# Mutations in a nanobody designed against a bacterial peptidase domain

Target, a bacterial peptidase S24/S26A/S26B/S26C domain-containing protein: MRVNYSYFIKNIINNKDITVFSDENTTSMNPFIVGKVKLIVSNCRMSDLKIGDICVIIFDTGELVCHRIIFCSENQIVTKGDNGLHYDWATYKKDLVGKVKKIFYDSYYLDMENSRNCLLNIIMVVLSKLKITKKQYINLYQKIKNNIIFFLQKIITKLYKKSLIN

Starting nanobody (VHH): QVQLQESGGGLVQAGGSLRLSCAAAGRITSSYVFGWFRQAPGKEREFVGTMSLEDGSTYYADSVKGRFIISRDNAKNTVYLQMNSLKPEDTAVYYCAAIRGELRLDRNIIYWGQGTQVTVSS

Structure prediction before any mutation:
């Protein structure tokens, strides 16, 4: 069933860019992506991806997930939600839906290929990686650090260049 | 809620033709993509082809290209699979499936029919 789901999705994306929607319950990219947004996702090769890019992938549970690339190689990427404490499992070509080009809010969108936004993506990788813990339990120091990082992520998010919707 | 019902399966001689129908009920919009899949005994369910309702575009597995044609009846909520030049290896239960083209993060529902048996005798 999961294999058939993947082929079905891949067929849809072969028709160029696709639209993927979030809702209020999707929090893994908070505070960068909050609430309802529209993602414009492009089919791409693994070689077209770079650290800091945002992509849509299929998890082994069958769900579509929008996460940030933390590591790239020829044959795999490793992603992480900006709000998460752990890396995702490695992603291979068969599980990649595509690269997020634009993120639409009600009155503006973010062009993820804009040079300022690309630079801010790198800063978000650094902040996101600082939240990673090897410990099974989070102590008070980790909680305080993660709150500070979350606040910094909110500040960086506000610096992204917004494009008006005509 | 989308409900799918396949029909038109049966026994056919190699080289023959058969047309499957997938009747859809429920809220179907032009954004939907329909697909045909098949499953032979002891094998995993495999992709056959898809059709976008929005623009009519189709895509086929290599094993059926040039032999199978997906079409629709604009007046009915029905998608067809025309199977020509049938081979014994086409013997399988054929399933209709549908998904909204407006994908969402988290889970996207794939609607499946119950299947219809196609048997190709040599």

Numbering runs sequentially along each chain rather than by an antibody scheme. The target site comprised a helix spanning Y7 to N15, strand residues T19 to F21, L39 and E63 to C66, and nearby loops. Initially, the binder's CDR1, CDR2 and framework met the helix around F8, N11 and I12, while CDR3 made backbone hydrogen bonds with target F21 and L64.

All structures and binding effects described here were computed, not measured. Each step was compared with the parent sequence, the best design up to that point.

## 1. S52D, L103I and D106G

S52D in CDR2, with L103I and D106G in CDR3, ranked better than the starting design. D52 formed a salt bridge with target K16, where serine had lacked a stable partner. G106 kept the backbone hydrogen bond to target L64 while removing an acid close to E63. I103 still packed against target V20 but lost I9 and L64. Improved charge matching was a plausible cause, although no mutation was isolated. All three were carried forward.

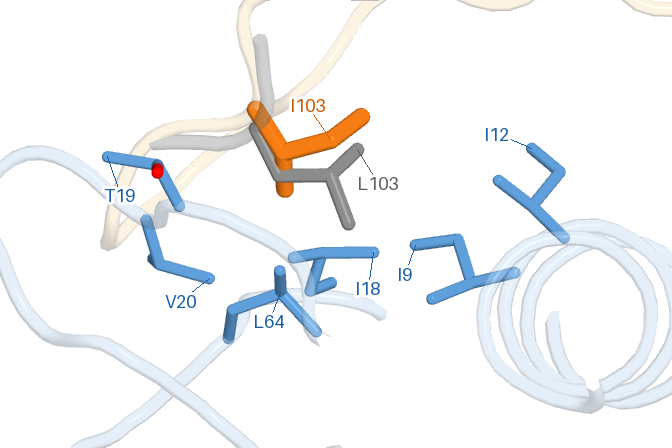
L103I near target I9, V20 and L64, with the old side chain gray, the new one orange and target residues blue. In every panel, a dashed line is a polar contact in that particular model; the text goes by what most predictions agree on, which may be fewer bonds.

## 2. Y59L

The CDR2 mutation Y59L was predicted to bind better and entered the parent sequence. Tyrosine had rested on target N11 and N14, whereas leucine rested on K10 and N11. Binder T50 gained packing on target F8 and N11, and binder E54 paired with K16, although framework R45 and F47 lost contacts. The smaller side chain may have let CDR2 settle against the helix.

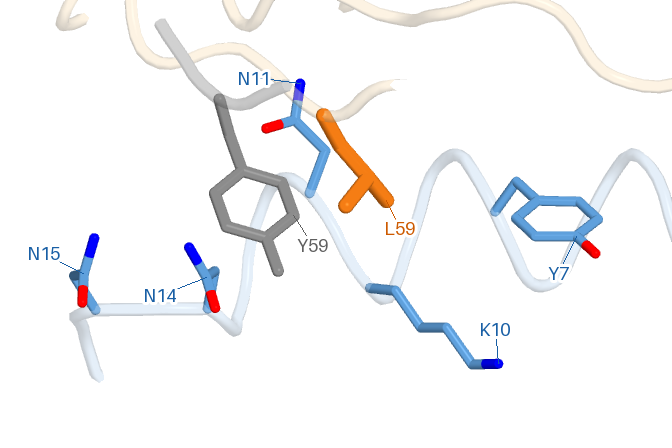
Y59L beside target K10, N11 and N14.

## 3. L59N and G106R

Combining L59N with G106R ranked far worse, and neither was kept. In CDR3, R106 added salt bridges to target D23 and E63. In CDR2, N59 exchanged leucine's packing for a hydrogen bond to the backbone of target N11, while the binder's T50 lost packing on N11 and its E54 lost K16. The new charge pairs apparently did not make up for a disturbed helix contact.

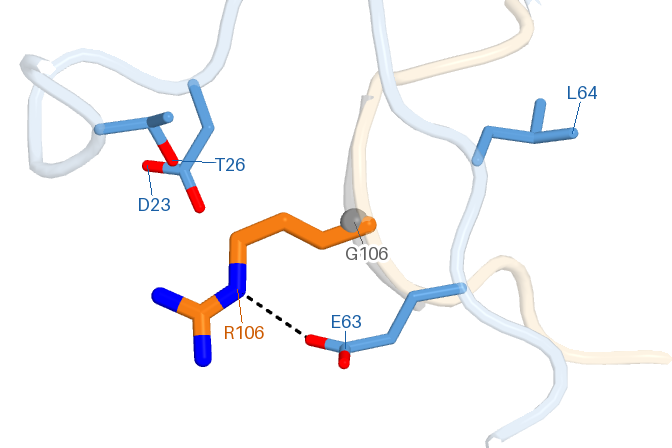
G106R with target D23, E63 and L64.

## 4. R107E

For R107E alone, the predicted effect was strongly negative. The CDR3 arginine had lain against target E63, but glutamate only grazed that region. The pose shifted, and binder V33 and T50 both came away from target F8. Repulsion between the new acid and E63 was a likely cause. The parent sequence retained R107.

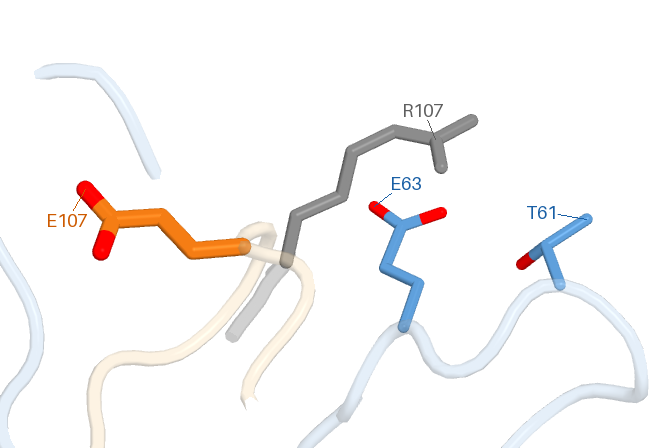
R107E near target T61 and E63.

## 5. D52N and I103L

D52N together with I103L ranked about level with the parent sequence, which was left unchanged. Neutral N52 gave up the salt bridge to target K16, while L103 added packing on target I9 and L64. Either the effects offset each other or both were small. The D52 salt bridge was dispensable in this combination.

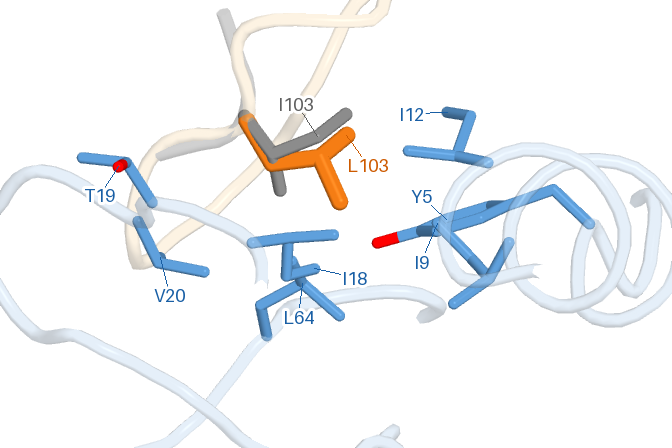
I103L among target I9, I12, V20 and L64.

## 6. V33P, S57D and L105V

The variant carrying V33P, S57D and L105V was predicted to bind far worse and was dropped. P33 in CDR1 lost valine's packing on target F8 and I12, and D57 traded hydrogen bonds to target N11 for a salt bridge with K16. L105 had occupied a largely hydrophobic pocket formed by target V20, S22, L39, L64, V65 and C66; the shorter valine packed only against S22. The pose shifted, plausibly because both hydrophobic patches had lost contacts.

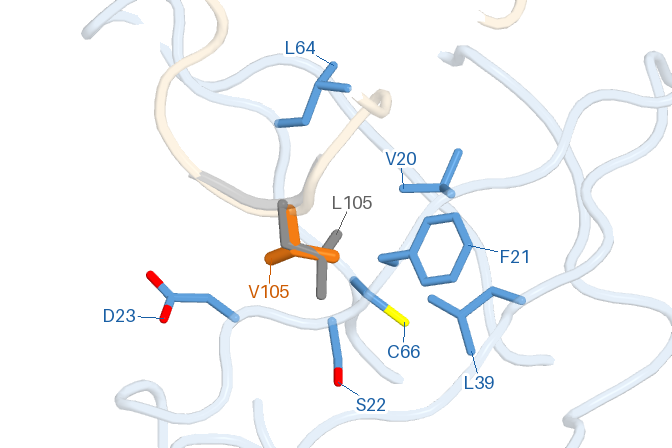
L105V with target V20, S22, L39, L64 and C66.

## 7. V33K, G106P and R107D

V33K, G106P and R107D together ranked far worse and were discarded. No reliable binding geometry emerged, so explanations rested on the old contacts. Lysine put a charge where valine had covered target F8 and I12. Proline lacks an amide hydrogen and restricts the backbone, which could have disrupted pairing with target L64. Aspartate again placed an acid at the position facing target E63.

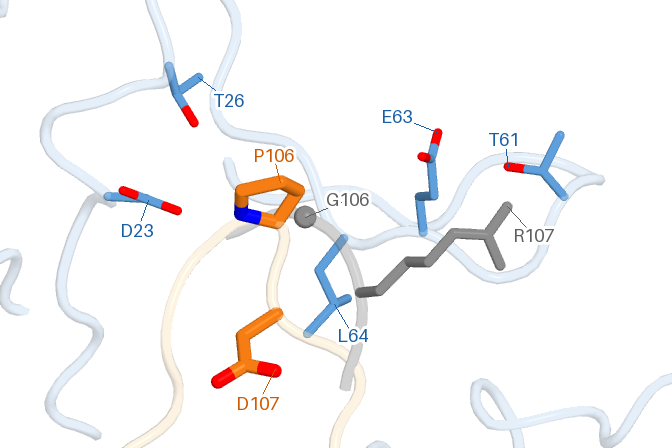
G106P and R107D near target E63 and L64.

## 8. D52T and L105I

With D52T and L105I, the design was predicted to bind worse, so the parent sequence stood. T52 had no persistent target contact, and binder E54 also lost its salt bridge to K16. I105 stayed in the target pocket, reaching V56 but releasing L64 and V65. Isoleucine branches closer to the backbone than leucine and may have fitted less well, though the lost charge pairs could also have been responsible.

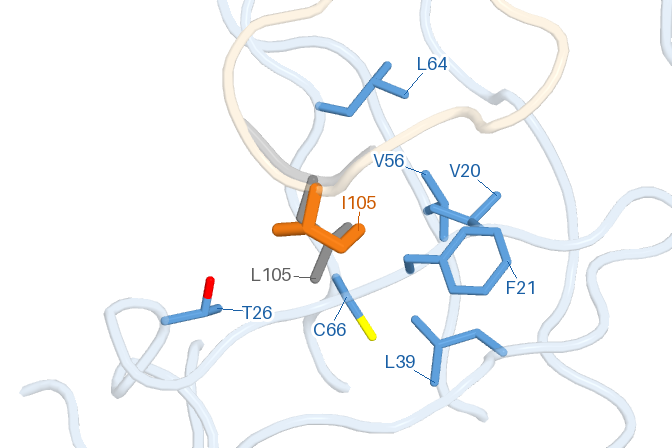
L105I among target V20, L39, V56, L64 and C66.

## 9. S30D and R107S

The pair S30D and R107S ranked far better, and both joined the parent sequence. Position 30 in CDR1 had no lasting target contact before or after, and S107 only brushed target E63, against which arginine had packed. The contacts did not explain the gain or assign it to either mutation. The result did suggest that position 107 needed no positive charge.

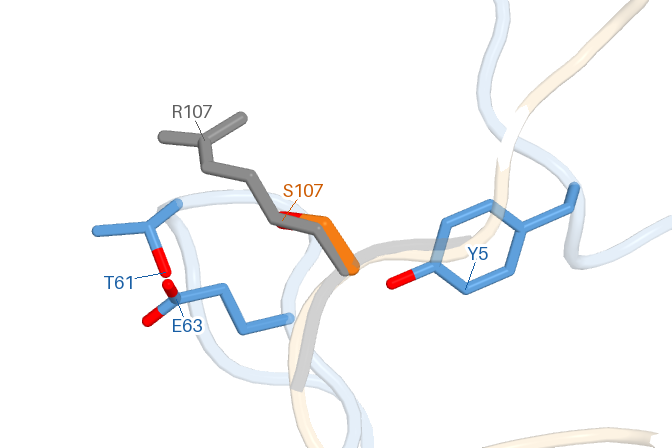
R107S with target Y5, T61 and E63.

## 10. G35S, A97G and E102K

Introducing G35S, A97G and E102K had a large negative predicted effect, and none was retained. In CDR3, K102 lay against target F21 as glutamate had, and position 97 remained marginal to target F8. S35 in CDR1 now pressed on F8, while binder V33 and T50 lost that ring and T50 lost its hydrogen bond to target N11. Even a small side chain at 35 may have crowded the helix, though the other mutations could have contributed.

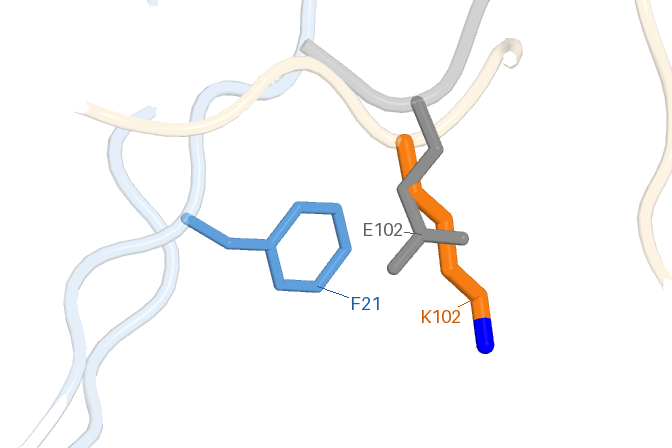
E102K beside target F21.

## 11. I103H and R104V

The adjacent CDR3 mutations I103H and R104V ranked worse and were set aside. H103 kept the backbone hydrogen bond with target F21 and the packing on V20, and gained contact with I18 and a hydrogen bond to Y5, but lost I9. Position 104 made little contact with either side chain. A polar ring may have suited this hydrophobic patch less well than isoleucine, although an effect of R104V could not be excluded.

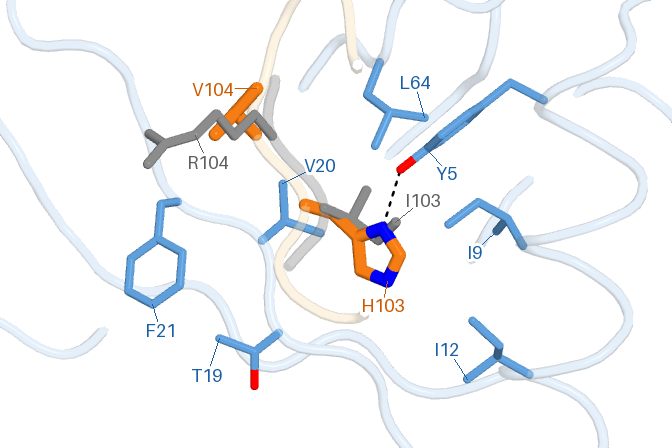
I103H and R104V near target Y5, I9, V20 and F21.

## 12. G101D, S107N and N108L

G101D, S107N and N108L, all in CDR3, were predicted to bind far worse and were not adopted. D101 and N107 stayed at the fringe of the interface, while L108 added target L64 to the existing Y5 contact. Elsewhere, binder L59 lost target K10 and binder I103 lost target I9. These modest changes poorly explained so large a decline; the loop may have depended on glycine's flexibility at 101.

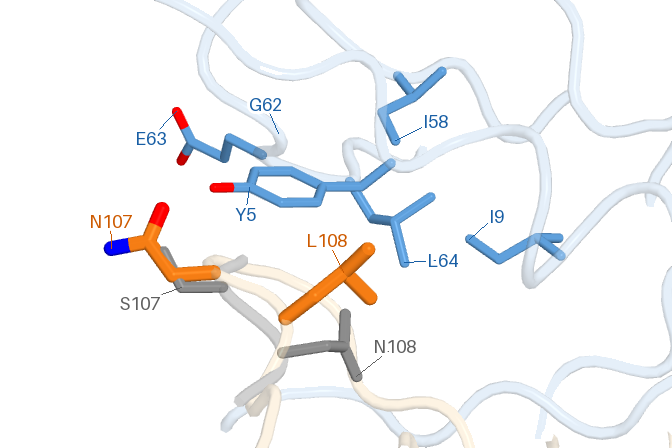
N108L and S107N with target Y5, E63 and L64.

## 13. D52F and L105P

The D52F and L105P variant ranked far worse, could not be placed reliably on the target, and was discarded. Phenylalanine removed an acid that had paired with target K16. Proline replaced the pocket-filling leucine and probably also disrupted its backbone hydrogen bonding with target F21.

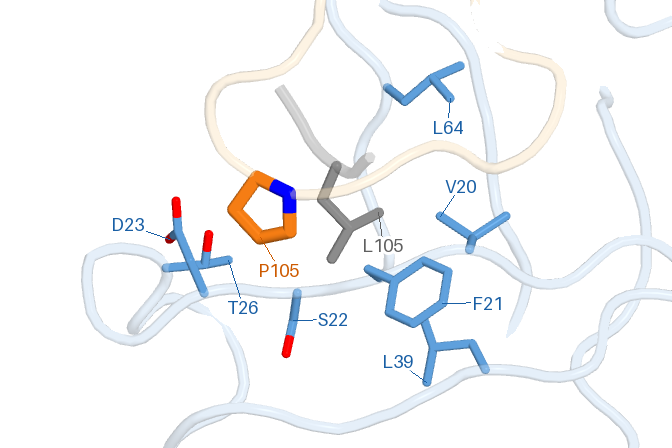
L105P near target V20, F21, L39 and L64, with the variant laid onto the earlier design's pose.

## 14. F34N, S57T and I99R

The predicted effect of F34N, S57T and I99R was strongly negative, leaving the parent sequence in place. T57 lost serine's hydrogen bonds to target N11 and N15, and binder T50 also lost N11. R99 reached target Y5 but brought a charge against F8. Position 34 made little target contact; because it usually points into a nanobody's core, asparagine may have loosened the support for CDR1.

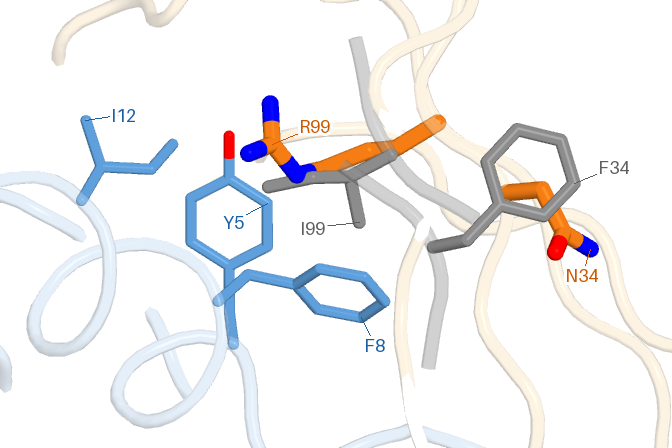
I99R and F34N near target Y5, F8 and I12.

## 15. S57R, G106T and N108M

Together, S57R, G106T and N108M ranked far worse and were rejected. R57 only skimmed the helix to which serine had hydrogen-bonded. T106 bonded to target D23 but lost glycine's backbone bonds to Y5 and L64. M108 gained packing on target I9, while binder I103 lost I9 and binder L105 lost target L39. The new contacts seemed poor substitutes for the displaced ones.

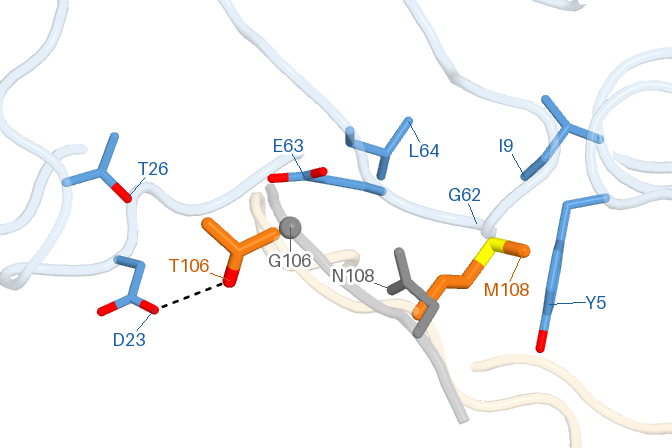
N108M and G106T with target Y5, I9, D23 and L64.

## 16. L59Y

Restoring tyrosine with L59Y was predicted to bind far worse, so leucine remained. The ring packed on target N11, N14 and N15 instead of K10 and N11, and binder S57 lost its hydrogen bond to N11. This agreed with step 2 and suggested that the bulkier residue interfered with the fit of neighboring CDR2 residues.

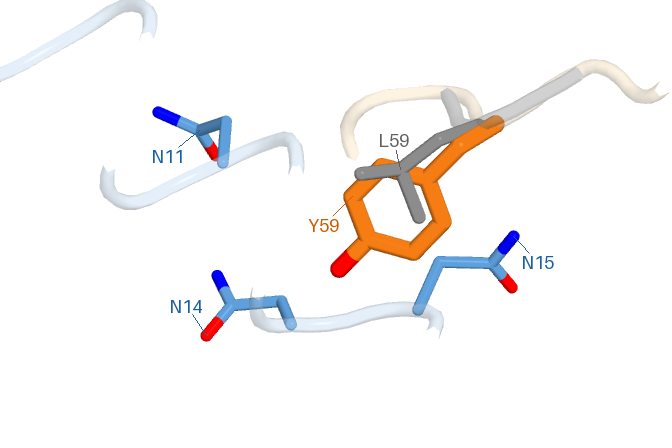
L59Y beside target N11, N14 and N15, with the old binder laid onto the new pose.

## 17. G35F, T50H and S107H

G35F, T50H and S107H ranked far worse as a set and were not kept. F35 packed on target F8 and I12, while binder V33 lost F8. H50 touched target I12 in place of threonine's contacts with F8 and N11, and H107 lay against target T61 and E63. Binder S57 also lost its bond to target N11. The rings at 35 and 50 probably overfilled the space beside the helix.

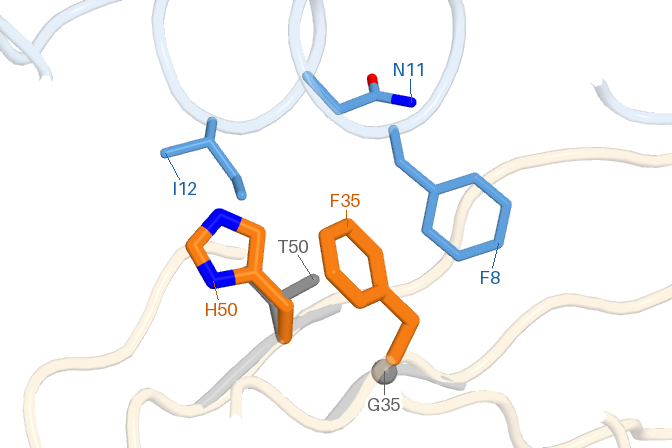
T50H and G35F with target F8, N11 and I12, with the old binder laid onto the new pose.

## 18. L59R and L105F

L59R with L105F was predicted to bind far worse and was discarded. No dependable pose was obtained. Arginine placed a positive charge where leucine had contacted target K10, and phenylalanine may have been too large for the target pocket around V20, L39 and L64. Either could have disrupted the complex.

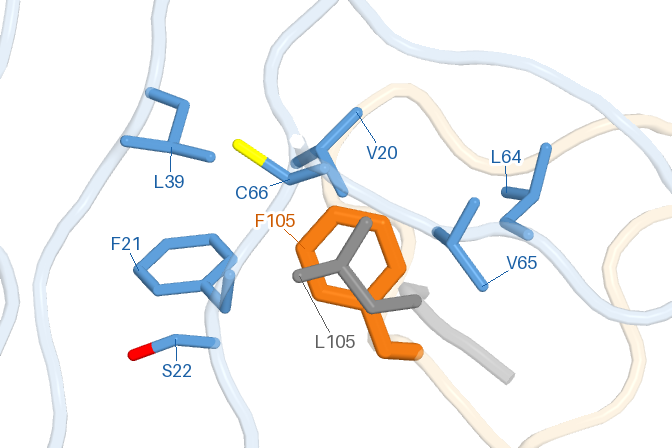
L105F with target V20, L39, L64 and C66.

## Final design and preferences of the target

The best design came from step 9 and carried S30D, S52D, Y59L, L103I, D106G and R107S. It ranked far better than the start, with a confidently predicted interface.

Final sequence: QVQLQESGGGLVQAGGSLRLSCAAAGRITDSYVFGWFRQAPGKEREFVGTMDLEDGSTLYADSVKGRFIISRDNAKNTVYLQMNSLKPEDTAVYYCAAIRGEIRLGSNIIYWGQGTQVTVSS

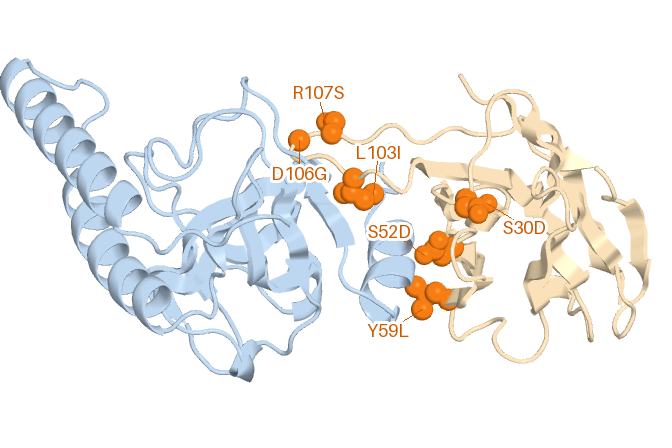
The final complex, with the target pale blue, the binder pale orange and side chains that differ from the start as orange spheres.

Along the target helix, the predictions favored compact side chains. Binder V33, F37, T50 and I99 surrounded target F8, with glycine at 35 leaving room, and T50 and S57 hydrogen-bonded to target N11. Leucine over tyrosine at 59 was the best-isolated preference. The binder acids D52, E54 and D55 met target K16, although D52 appeared replaceable in one combination.

At the target strands, the predictions favored a CDR3 that paired its backbone with F21 and L64, with isoleucine or leucine at 103, leucine in the pocket at 105 and glycine at 106. Every replacement of L105 ranked worse, though always alongside other mutations. Position 107, facing target E63, was serine in the best design.

The predictions argued against acids facing E63 and, less directly, against bulk near F8 and proline in the backbone-paired segment. Designs that added salt bridges or packing while losing these central contacts generally ranked worse.